Target, an antibiotic biosynthesis monooxygenase from Actinomycetota: MLVVTRYVVPAEEADDFSGLAAAALEALTARPGCTAGWVGRAVDDATLWTLTTTWTNVGAYRRALSAYDVKVRAVPLMYRAVDEATAYEPIVTWSPGSGTQNHEPARSVDADAAHPGE

Starting binder, a nanobody: QVQLQESGGGLVQPGGSLRLSCAASGFVFSLDTLYWVRQAPGEGREWVSVISASDGYTYYADSVKGRFTIARDNVKNTLYLLMDSLKSDDTAVYYCAASENLPFTFREVEHWGQGTQVTVSS

Here is the predicted structure of the unmutated complex.
Amino acid sequence: MLVVTRYVVPAEEADDFSGLAAAALEALTARPGCTAGWVGRAVDDATLWTLTTTWTNVGAYRRALSAYDVKVRAVPLMYRAVDEATAYEPIVTWSPGSGTQNHEPARSVDADAAHPGE
Amino acid sequence: QVQLQESGGGLVQPGGSLRLSCAASGFVFSLDTLYWVRQAPGEGREWVSVISASDGYTYYADSVKGRFTIARDNVKNTLYLLMDSLKSDDTAVYYCAASENLPFTFREVEHWGQGTQVTVSS
């Protein structure tokens, strides 16, 4: 599960935003099921920022959003995000250790049938 | 049937006050998270305020902080937005909304009201 939020930040607010984004990232990455995270700024547009996190699944991400520390430190920032799709299921991933991995997209019928007693 | 219905909008002078109400069905009101969202003419939507039932968490946009208050009435199944010190920039359609989980995109909102117009004009 990949979550990307984008922000348009006036240049005069950059230092304050950077601090808020770092605190948000710390709160999110402390949660069970967070697997990576970073704060980025566009190379060619200093007003565009991203907060990116990866999660073991959508449930881990949603449980993280219910945590009080995340609600205090991350949620207020995330409400400032550009209104666009933010949550993505991985289709293809690569890492130096595991190489390329293809992921079967979740389907509601198959997802329900895959865990009939687990 | 209407599951969320806003009321209390209108025309007000700068510095004035309004109380918006949102009557909710019992099922929709029992969802953990209730919201006020606004949209000004020619602009995108903005999250105004959020209240979570489970832990009492509240959020206010910086543009309204200190001037607006969100409140729940569990007896009447009603969400309120108390708006003080209104400014021309507060002119918008105000929507009541509800979800089980915190959405960060408007596409993720599970239930929307019809909206009520607030106009702040000198």
């Amino acid at each position: 599960m990949l979550v990307v939020t984008r922000y348009v930040v006036p240049a005069e607010e950059a230092d304050d935003f950077s601090g808020l984004a770092a605190a948000a990232l710390e709160a999110l990455t402390a949660r069970p099921g967070c697997t990576a995270g970073w704060v980025g700024r566009a190379v060619d547009d200093a007003t565009l920022w991203t907060l990116t996190t990866t999660w073991t699944n959508v449930g881990a991400y949603r449980r993280a959003l219910s945590a009080y520390d995340v609600k205090v430190r991350a949620v207020p920032l995330m409400y400032r995000a550009v209104d666009e799709a933010t949550a993505y299921e991985p289709i293809v991933t690569w890492s130096p250790g595991s190489g390329t991995q293809n992921h079967e997209p979740a389907r509601s019928v198959d997802a329900d049938a895959a865990h009939p007693g687990e | 049937q209407v599951q969320l219905q806003e009321s209390g909008g209108g025309l007000v002078q700068p510095g004035g006050s309004l109380r918006l109400s949102c009557a909710a069905s019992g099922f929709v009101f029992s969802l953990d998270t209730l919201y006020w969202v606004r949209q000004a003419p020619g602009e995108g939507r903005e999250w105004v305020s959020v209240i979570s039932a489970s832990d009492g968490y509240t959020y206010y946009a910086d543009s309204v902080k200190g001037r607006f208050t969100i409140a729940r009435d569990n007896v009447k199944n009603t969400l309120y937005l108390l708006m003080d010190s209104l400014k021309s920039d507060d002119t918008a359609v105000y929507y009541c909304a509800a979800s089980e989980n915190l959405p960060f995109t408007f596409r993720e909102v599970e239930h929307w009201g019809q909206g009520t117009q607030v106009t702040v004009s000198s």

The target's site has two parts. A helical face presents Leu65, Val75, Pro76, Met78 and Tyr79, along with the positively charged Arg62 and Lys71. A loop from Ala81 to Ala87 carries the acidic Asp83 and Glu84.

The starting binder rests Phe104 of CDR3 on the helical face and meets the loop with Thr105 and Phe106, while its CDR2 gathers around target Lys71 and Tyr79. Numbering is sequential along each chain. The structures and binding effects below, however plausible, are computed predictions and have not been measured.

## Design 1

Problem: Does the D32S/L102I/R107K variant lose affinity relative to the starting binder?

Solution: Yes, it is predicted to. Binder Leu102 lies against target Lys71 and Val75, whereas isoleucine meets Leu65. Lysine loses binder Arg107's faint contact with the acidic loop, and binder Ser52 loses its hydrogen bond to Lys71. Position 32 has no lasting contact either way.

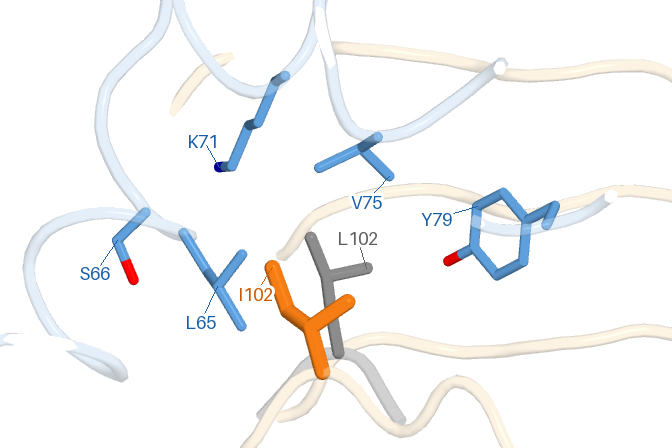
L102I, old side chain in gray and new in orange, with target Leu65, Lys71 and Val75 in blue. In every panel, a dashed line is a polar contact in that particular model; only those that persist from model to model count as bonds in the text.

## Design 2

Problem: What is the effect of D32G/R107K on binding?

Solution: Negative, as modelled. Binder position 32 again stays out of contact, Lys107 fails to engage the loop, and Tyr57 loses its hydrogen bond to the target's Lys71 backbone. R107K is common to both setbacks, though neither isolates it. The starting binder remains the current lead.

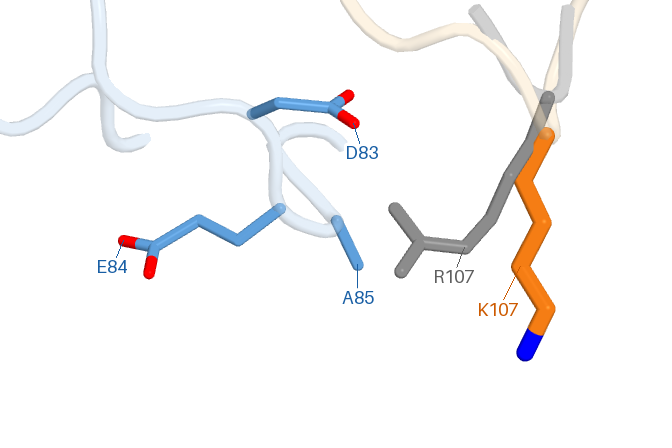
R107K beside target Asp83, Glu84 and Ala85.

## Design 3

Problem: Which direction does affinity move with S52L/N101H/T105V?

Solution: Upward, by prediction, and this becomes the current lead. Binder Asn101 only grazes target Arg62, while histidine lies against it and forms a hydrogen bond. Valine replaces Thr105's hydroxyl with a methyl and moves from target Glu84 to Asp83 and Thr86, and the backbone of binder Arg107 now bonds to Asp83. Leu52 trades serine's hydrogen bond with target Lys71 for packing. The three changes cannot be credited separately.

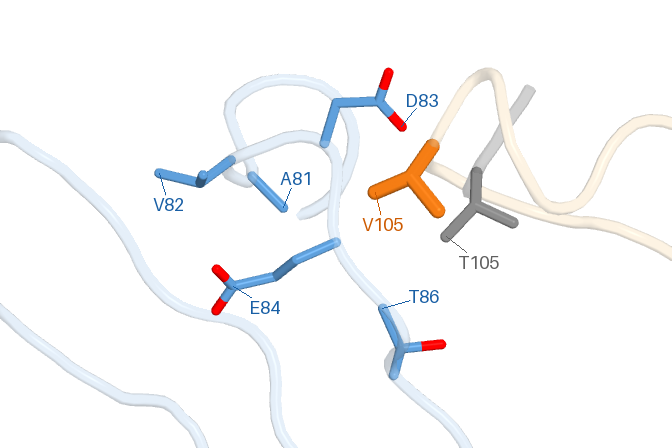
T105V among target Asp83, Glu84 and Thr86.

## Design 4

Problem: Were the binder to carry R107S, how would it fare relative to the current lead?

Solution: Worse, the prediction says. Serine keeps the backbone hydrogen bond to target Asp83 but gives up arginine's contacts with Glu84 and Ala85. As this is the only change, the arginine side chain itself appears to matter, plausibly because its long reach and broad, positive tip suit the acidic loop.

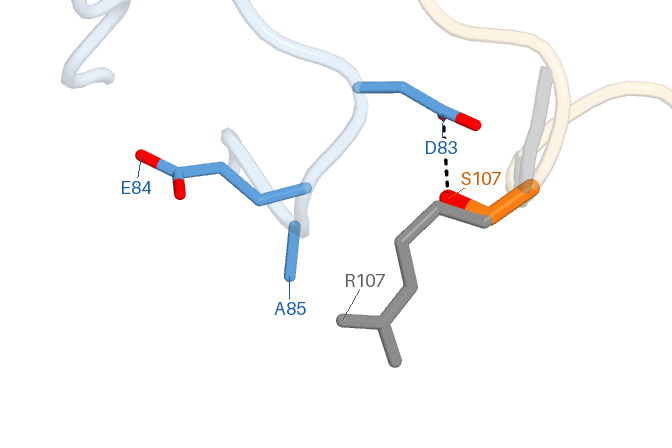
R107S with target Asp83, Glu84 and Ala85.

## Design 5

Problem: If Y59H/F104Y/R107E were adopted, would it be worth keeping?

Solution: No, predicted binding declines sharply. The variant cannot be placed reliably, so only the old contacts offer clues. Binder Tyr59 covers target Pro76 and Tyr79, and Phe104 sits among Leu65, Val75, Met78 and Tyr79. More polar rings may suit these surfaces poorly, and Glu107 may be repelled by the acidic loop.

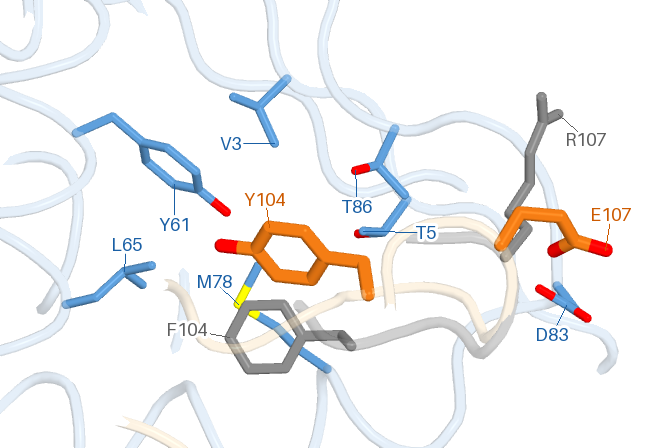
F104Y/R107E laid onto the earlier pose, with target Tyr61, Leu65, Met78 and Asp83.

## Design 6

Problem: Is Y57F/L102E affinity-enhancing, affinity-reducing or neutral?

Solution: Affinity-enhancing in the model, and both changes carry forward. Binder Phe57 stays against target Lys71 but, lacking a hydroxyl, loses the hydrogen bond to its backbone. Glu102 touches target Leu65, just as leucine does in the previous lead. A negative charge may suit a face bearing Arg62 and Lys71, but the contacts do not explain the gain.

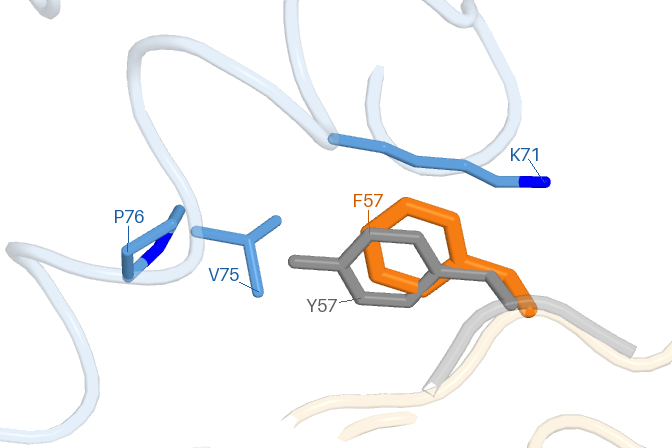
Y57F near target Lys71, Val75 and Pro76.

## Design 7

Problem: Does the P103V variant lose affinity for the target?

Solution: No, it gains predicted affinity and becomes the current lead. Valine, like proline, only brushes target Tyr79. Its binder neighbour Glu102, however, leaves target Leu65 to lie against Tyr79 and hydrogen-bond with it, while binder Tyr35 and Leu52 loosen their contacts. Removing proline's ring probably lets CDR3 settle differently, an indirect benefit.

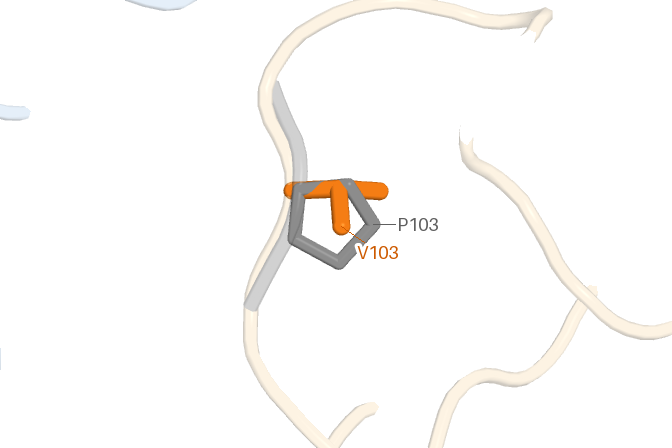
P103V, with no target residue close enough to be drawn.

## Design 8

Problem: How does F57L/V103W/R107G affect binding?

Solution: Negatively, by a large predicted margin. No dependable complex emerges. The changes remove the binder's ring beside target Lys71, add bulk at position 103 and strip away the arginine that lies along Asp83, Glu84 and Ala85. Design 4 suggests that the last accounts for some of the cost.

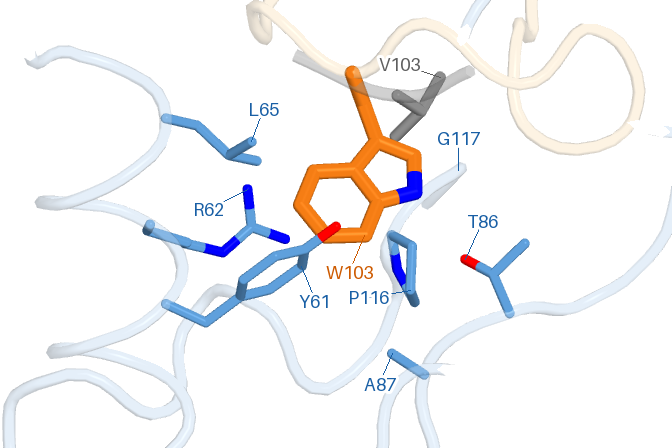
V103W with target Tyr61, Arg62, Leu65 and Thr86.

## Design 9

Problem: Which way does affinity move with V103Y/F104I?

Solution: Steeply downward, as computed, and the binder's placement becomes uncertain. Isoleucine probably cannot span the target's hydrophobic patch as the flat ring of binder Phe104 does. A large tyrosine next door may also disturb CDR3.

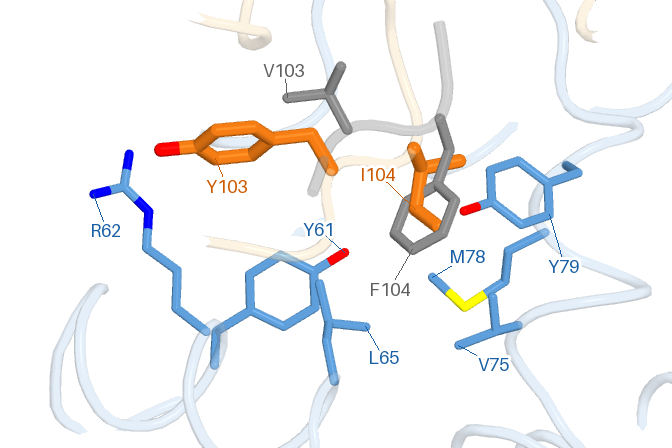
V103Y/F104I with target Leu65, Val75, Met78 and Tyr79.

## Design 10

Problem: How would a binder carrying Y35R/H101V/E102R fare against the current lead?

Solution: Far worse, by prediction. The binder shifts, and none of the new residues holds a contact. The hydrogen bonds from His101 to target Arg62 and from Glu102 to target Tyr79 vanish, as does binder Glu108's bond to the Thr86 backbone. Two added arginines may be unwelcome near an already positive face.

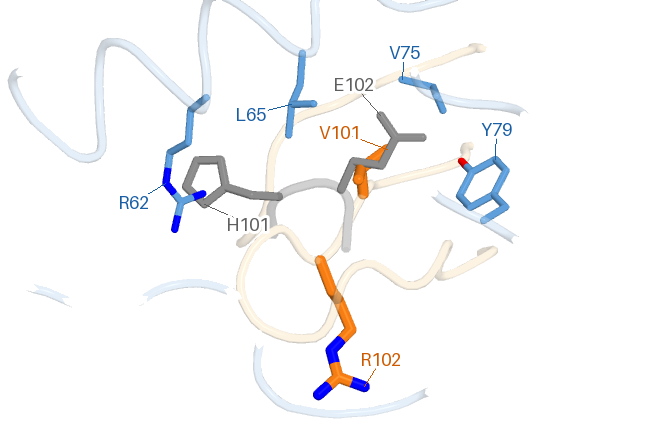
H101V/E102R with target Arg62, Leu65, Val75 and Tyr79.

## Design 11

Problem: Would H101W/V105D be worth keeping for binding purposes?

Solution: No, modelled binding falls greatly. Trp101 still touches target Arg62 but lacks histidine's hydrogen bond. Asp105 gains a bond to the target's Ala85 backbone, yet brings its negative charge close to Asp83, and binder Arg107 loses its hold on that residue. Repulsion plausibly contributes.

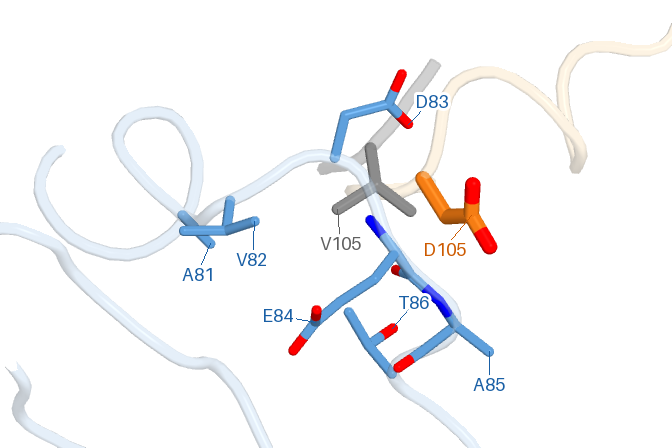
V105D beside target Asp83, Glu84 and Ala85.

## Design 12

Problem: Should F57L/V105W be classed as affinity-enhancing, affinity-reducing or neutral?

Solution: Strongly affinity-reducing, in the prediction. Both new residues find partners: Leu57 meets target Tyr68 as well as Lys71, and Trp105 spreads over Asp83, Glu84 and Ala85, leaving Thr86. But the binder moves, breaking its hydrogen bonds from His101 to target Arg62 and from Glu102 to Tyr79. Tryptophan may be too large to fit where valine sits.

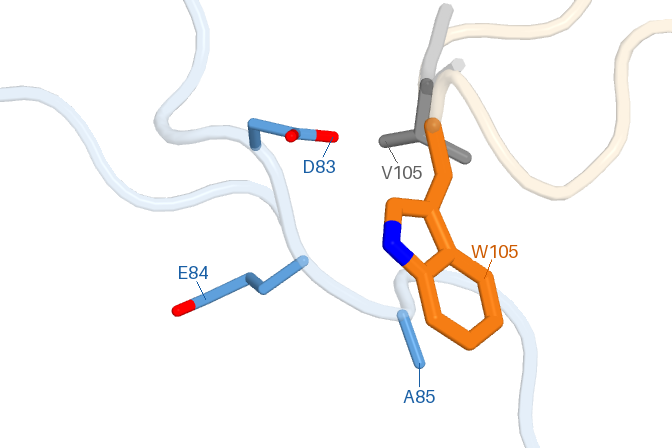
V105W, the old binder laid onto the new pose, with target Asp83, Glu84 and Ala85.

## Design 13

Problem: Does the Y35E/H101F variant lose affinity?

Solution: Yes, a large loss is predicted, with no trustworthy bound arrangement. Phenylalanine has no ring nitrogen to reproduce binder His101's hydrogen bond with target Arg62. Glu35 also puts a charge where tyrosine skims target Tyr79, and either change could be responsible.

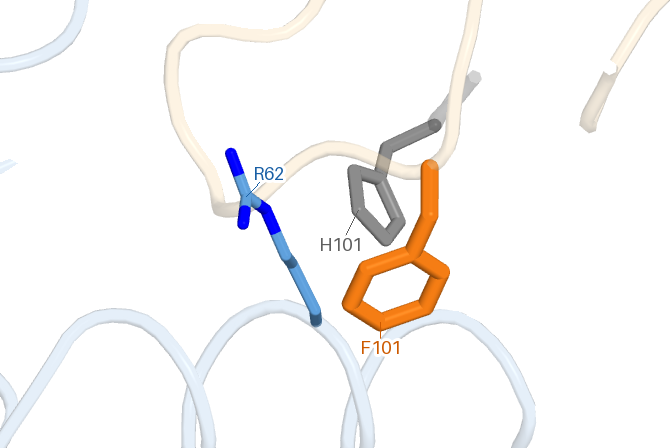
H101F laid onto the earlier pose, beside target Arg62.

## Design 14

Problem: What is the effect of V50M/V105H?

Solution: Negative, as predicted. Met50 keeps valine's contact with target Tyr79, and His105 adds hydrogen bonds to Asp83 and the Glu84 backbone. Elsewhere, binder Arg45 loses its salt bridge to Asp83, and His101 and Glu102 lose their hydrogen bonds. The new bonds apparently do not repay those losses.

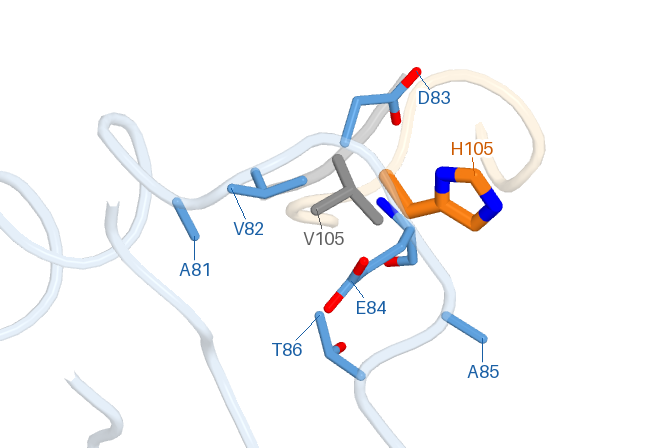
V105H with target Asp83, Glu84 and Ala85.

## Design 15

Problem: In which direction does D55W/F104Y/V105I move affinity?

Solution: Far downward, in the model. Trp55 meets target Tyr68 and Lys71 but forfeits aspartate's salt bridge to Lys71, although binder Glu102 forms one instead. Tyr104 bonds to target Tyr61 and leaves Val75, while Ile105 keeps only Thr86. Binder His101 also lets go of Arg62, and Phe106 loses its backbone bond to Asp83, so both parts of the site are disturbed.

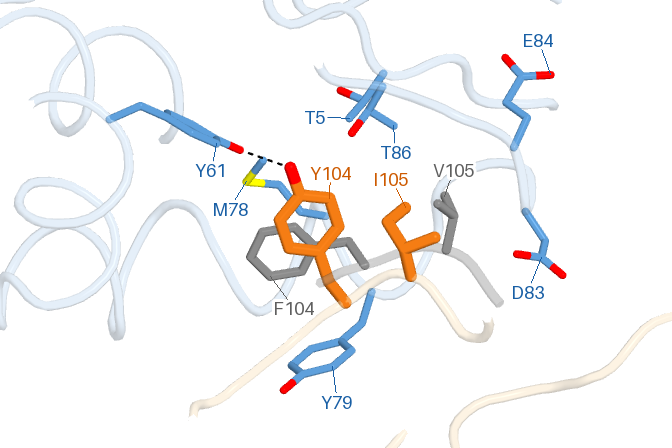
F104Y/V105I with target Tyr61, Met78, Tyr79 and Thr86.

## Design 16

Problem: Were the binder to carry S30T/L52S/V103T, how would it compare with the current lead?

Solution: It is expected to fare worse. Ser52 restores a hydrogen bond to target Lys71, which leucine hardly reaches. Binder position 30 remains out of contact, and 103 still just skims Tyr79. The cost may be indirect, since binder Arg45 and Val105 release target Asp83 and His101 loses its bond to Arg62.

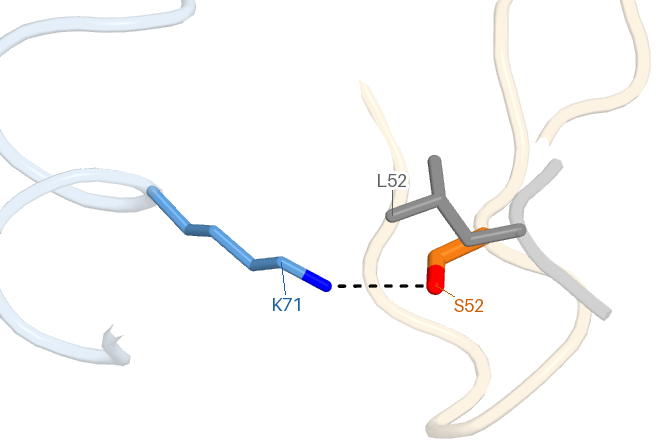
L52S beside target Lys71.

## Design 17

Problem: If Y35N/V50Y/L52G were adopted, would it be worth keeping?

Solution: No, computed binding drops heavily, and the binder finds no convincing position. Its compact Val50 sits against target Tyr79, where tyrosine may be crowded. Shrinking binder Tyr35 and Leu52, which lie lightly against Tyr79 and Lys71 respectively, could also remove support for the binding loops.

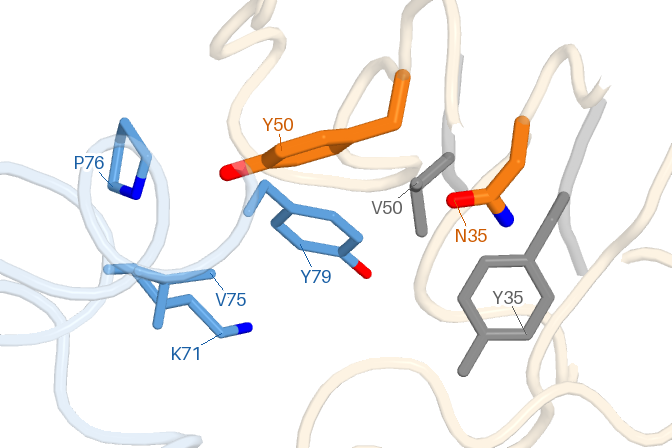
Y35N/V50Y with target Lys71, Val75, Pro76 and Tyr79.

## Design 18

Problem: Is L52D/F57D/H101D affinity-enhancing, affinity-reducing or neutral?

Solution: Severely affinity-reducing, by prediction. Aspartates near target Lys71 and Arg62 look complementary, yet no reliable complex forms. The rings of binder Phe57 and His101 lie against those long side chains, and short, strongly hydrated carboxylates probably cannot replace that contact.

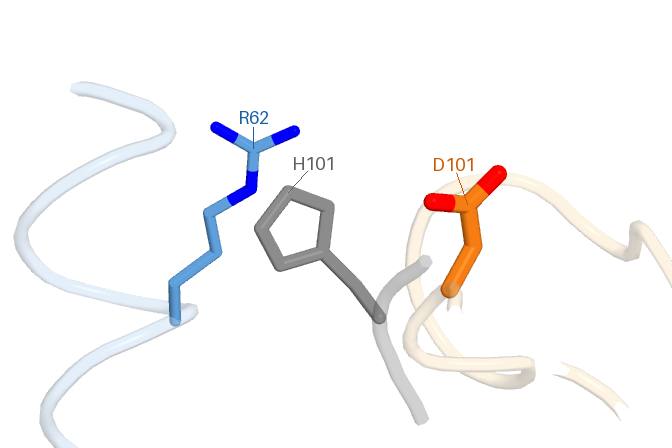
H101D beside target Arg62.

## The resulting binder

Design 7 is the best overall. It carries S52L/Y57F/N101H/L102E/P103V/T105V and is predicted to bind far better than the start, with a confidently modelled interface.

Final sequence: QVQLQESGGGLVQPGGSLRLSCAASGFVFSLDTLYWVRQAPGEGREWVSVILASDGFTYYADSVKGRFTIARDNVKNTLYLLMDSLKSDDTAVYYCAASEHEVFVFREVEHWGQGTQVTVSS

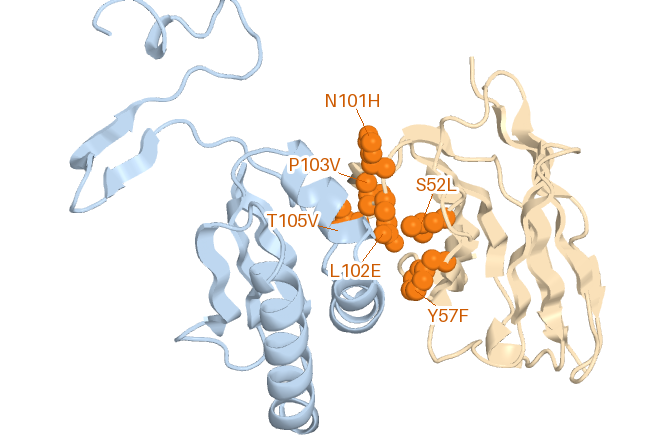
The final complex, target in pale blue and binder in pale orange, with side chains that differ from the start as orange spheres.

On the target's helical face, the predictions favor binder Phe104 in the hydrophobic patch, with Trp47, a compact Val50 and Tyr59 around target Tyr79. They favor His101 hydrogen-bonding to target Arg62, and Asp55 and Phe57 offering target Lys71 a charge and a ring. Valine is preferred to proline at binder position 103, apparently because it lets Glu102 bond to Tyr79.

Along the target's acidic loop, they favor a small nonpolar residue at binder position 105 and arginine at 107. Target Asp83 is held by binder Arg45 and the backbone of Phe106 and Arg107, and target Thr86 by Glu108.

The predictions disfavor acids facing that loop, bulky residues at binder positions 103 and 105, and replacements for His101 or Phe104, though this evidence comes from combined changes. They also warn against gaining a local contact at the expense of the hydrogen bonds to target Arg62, Tyr79 and Asp83.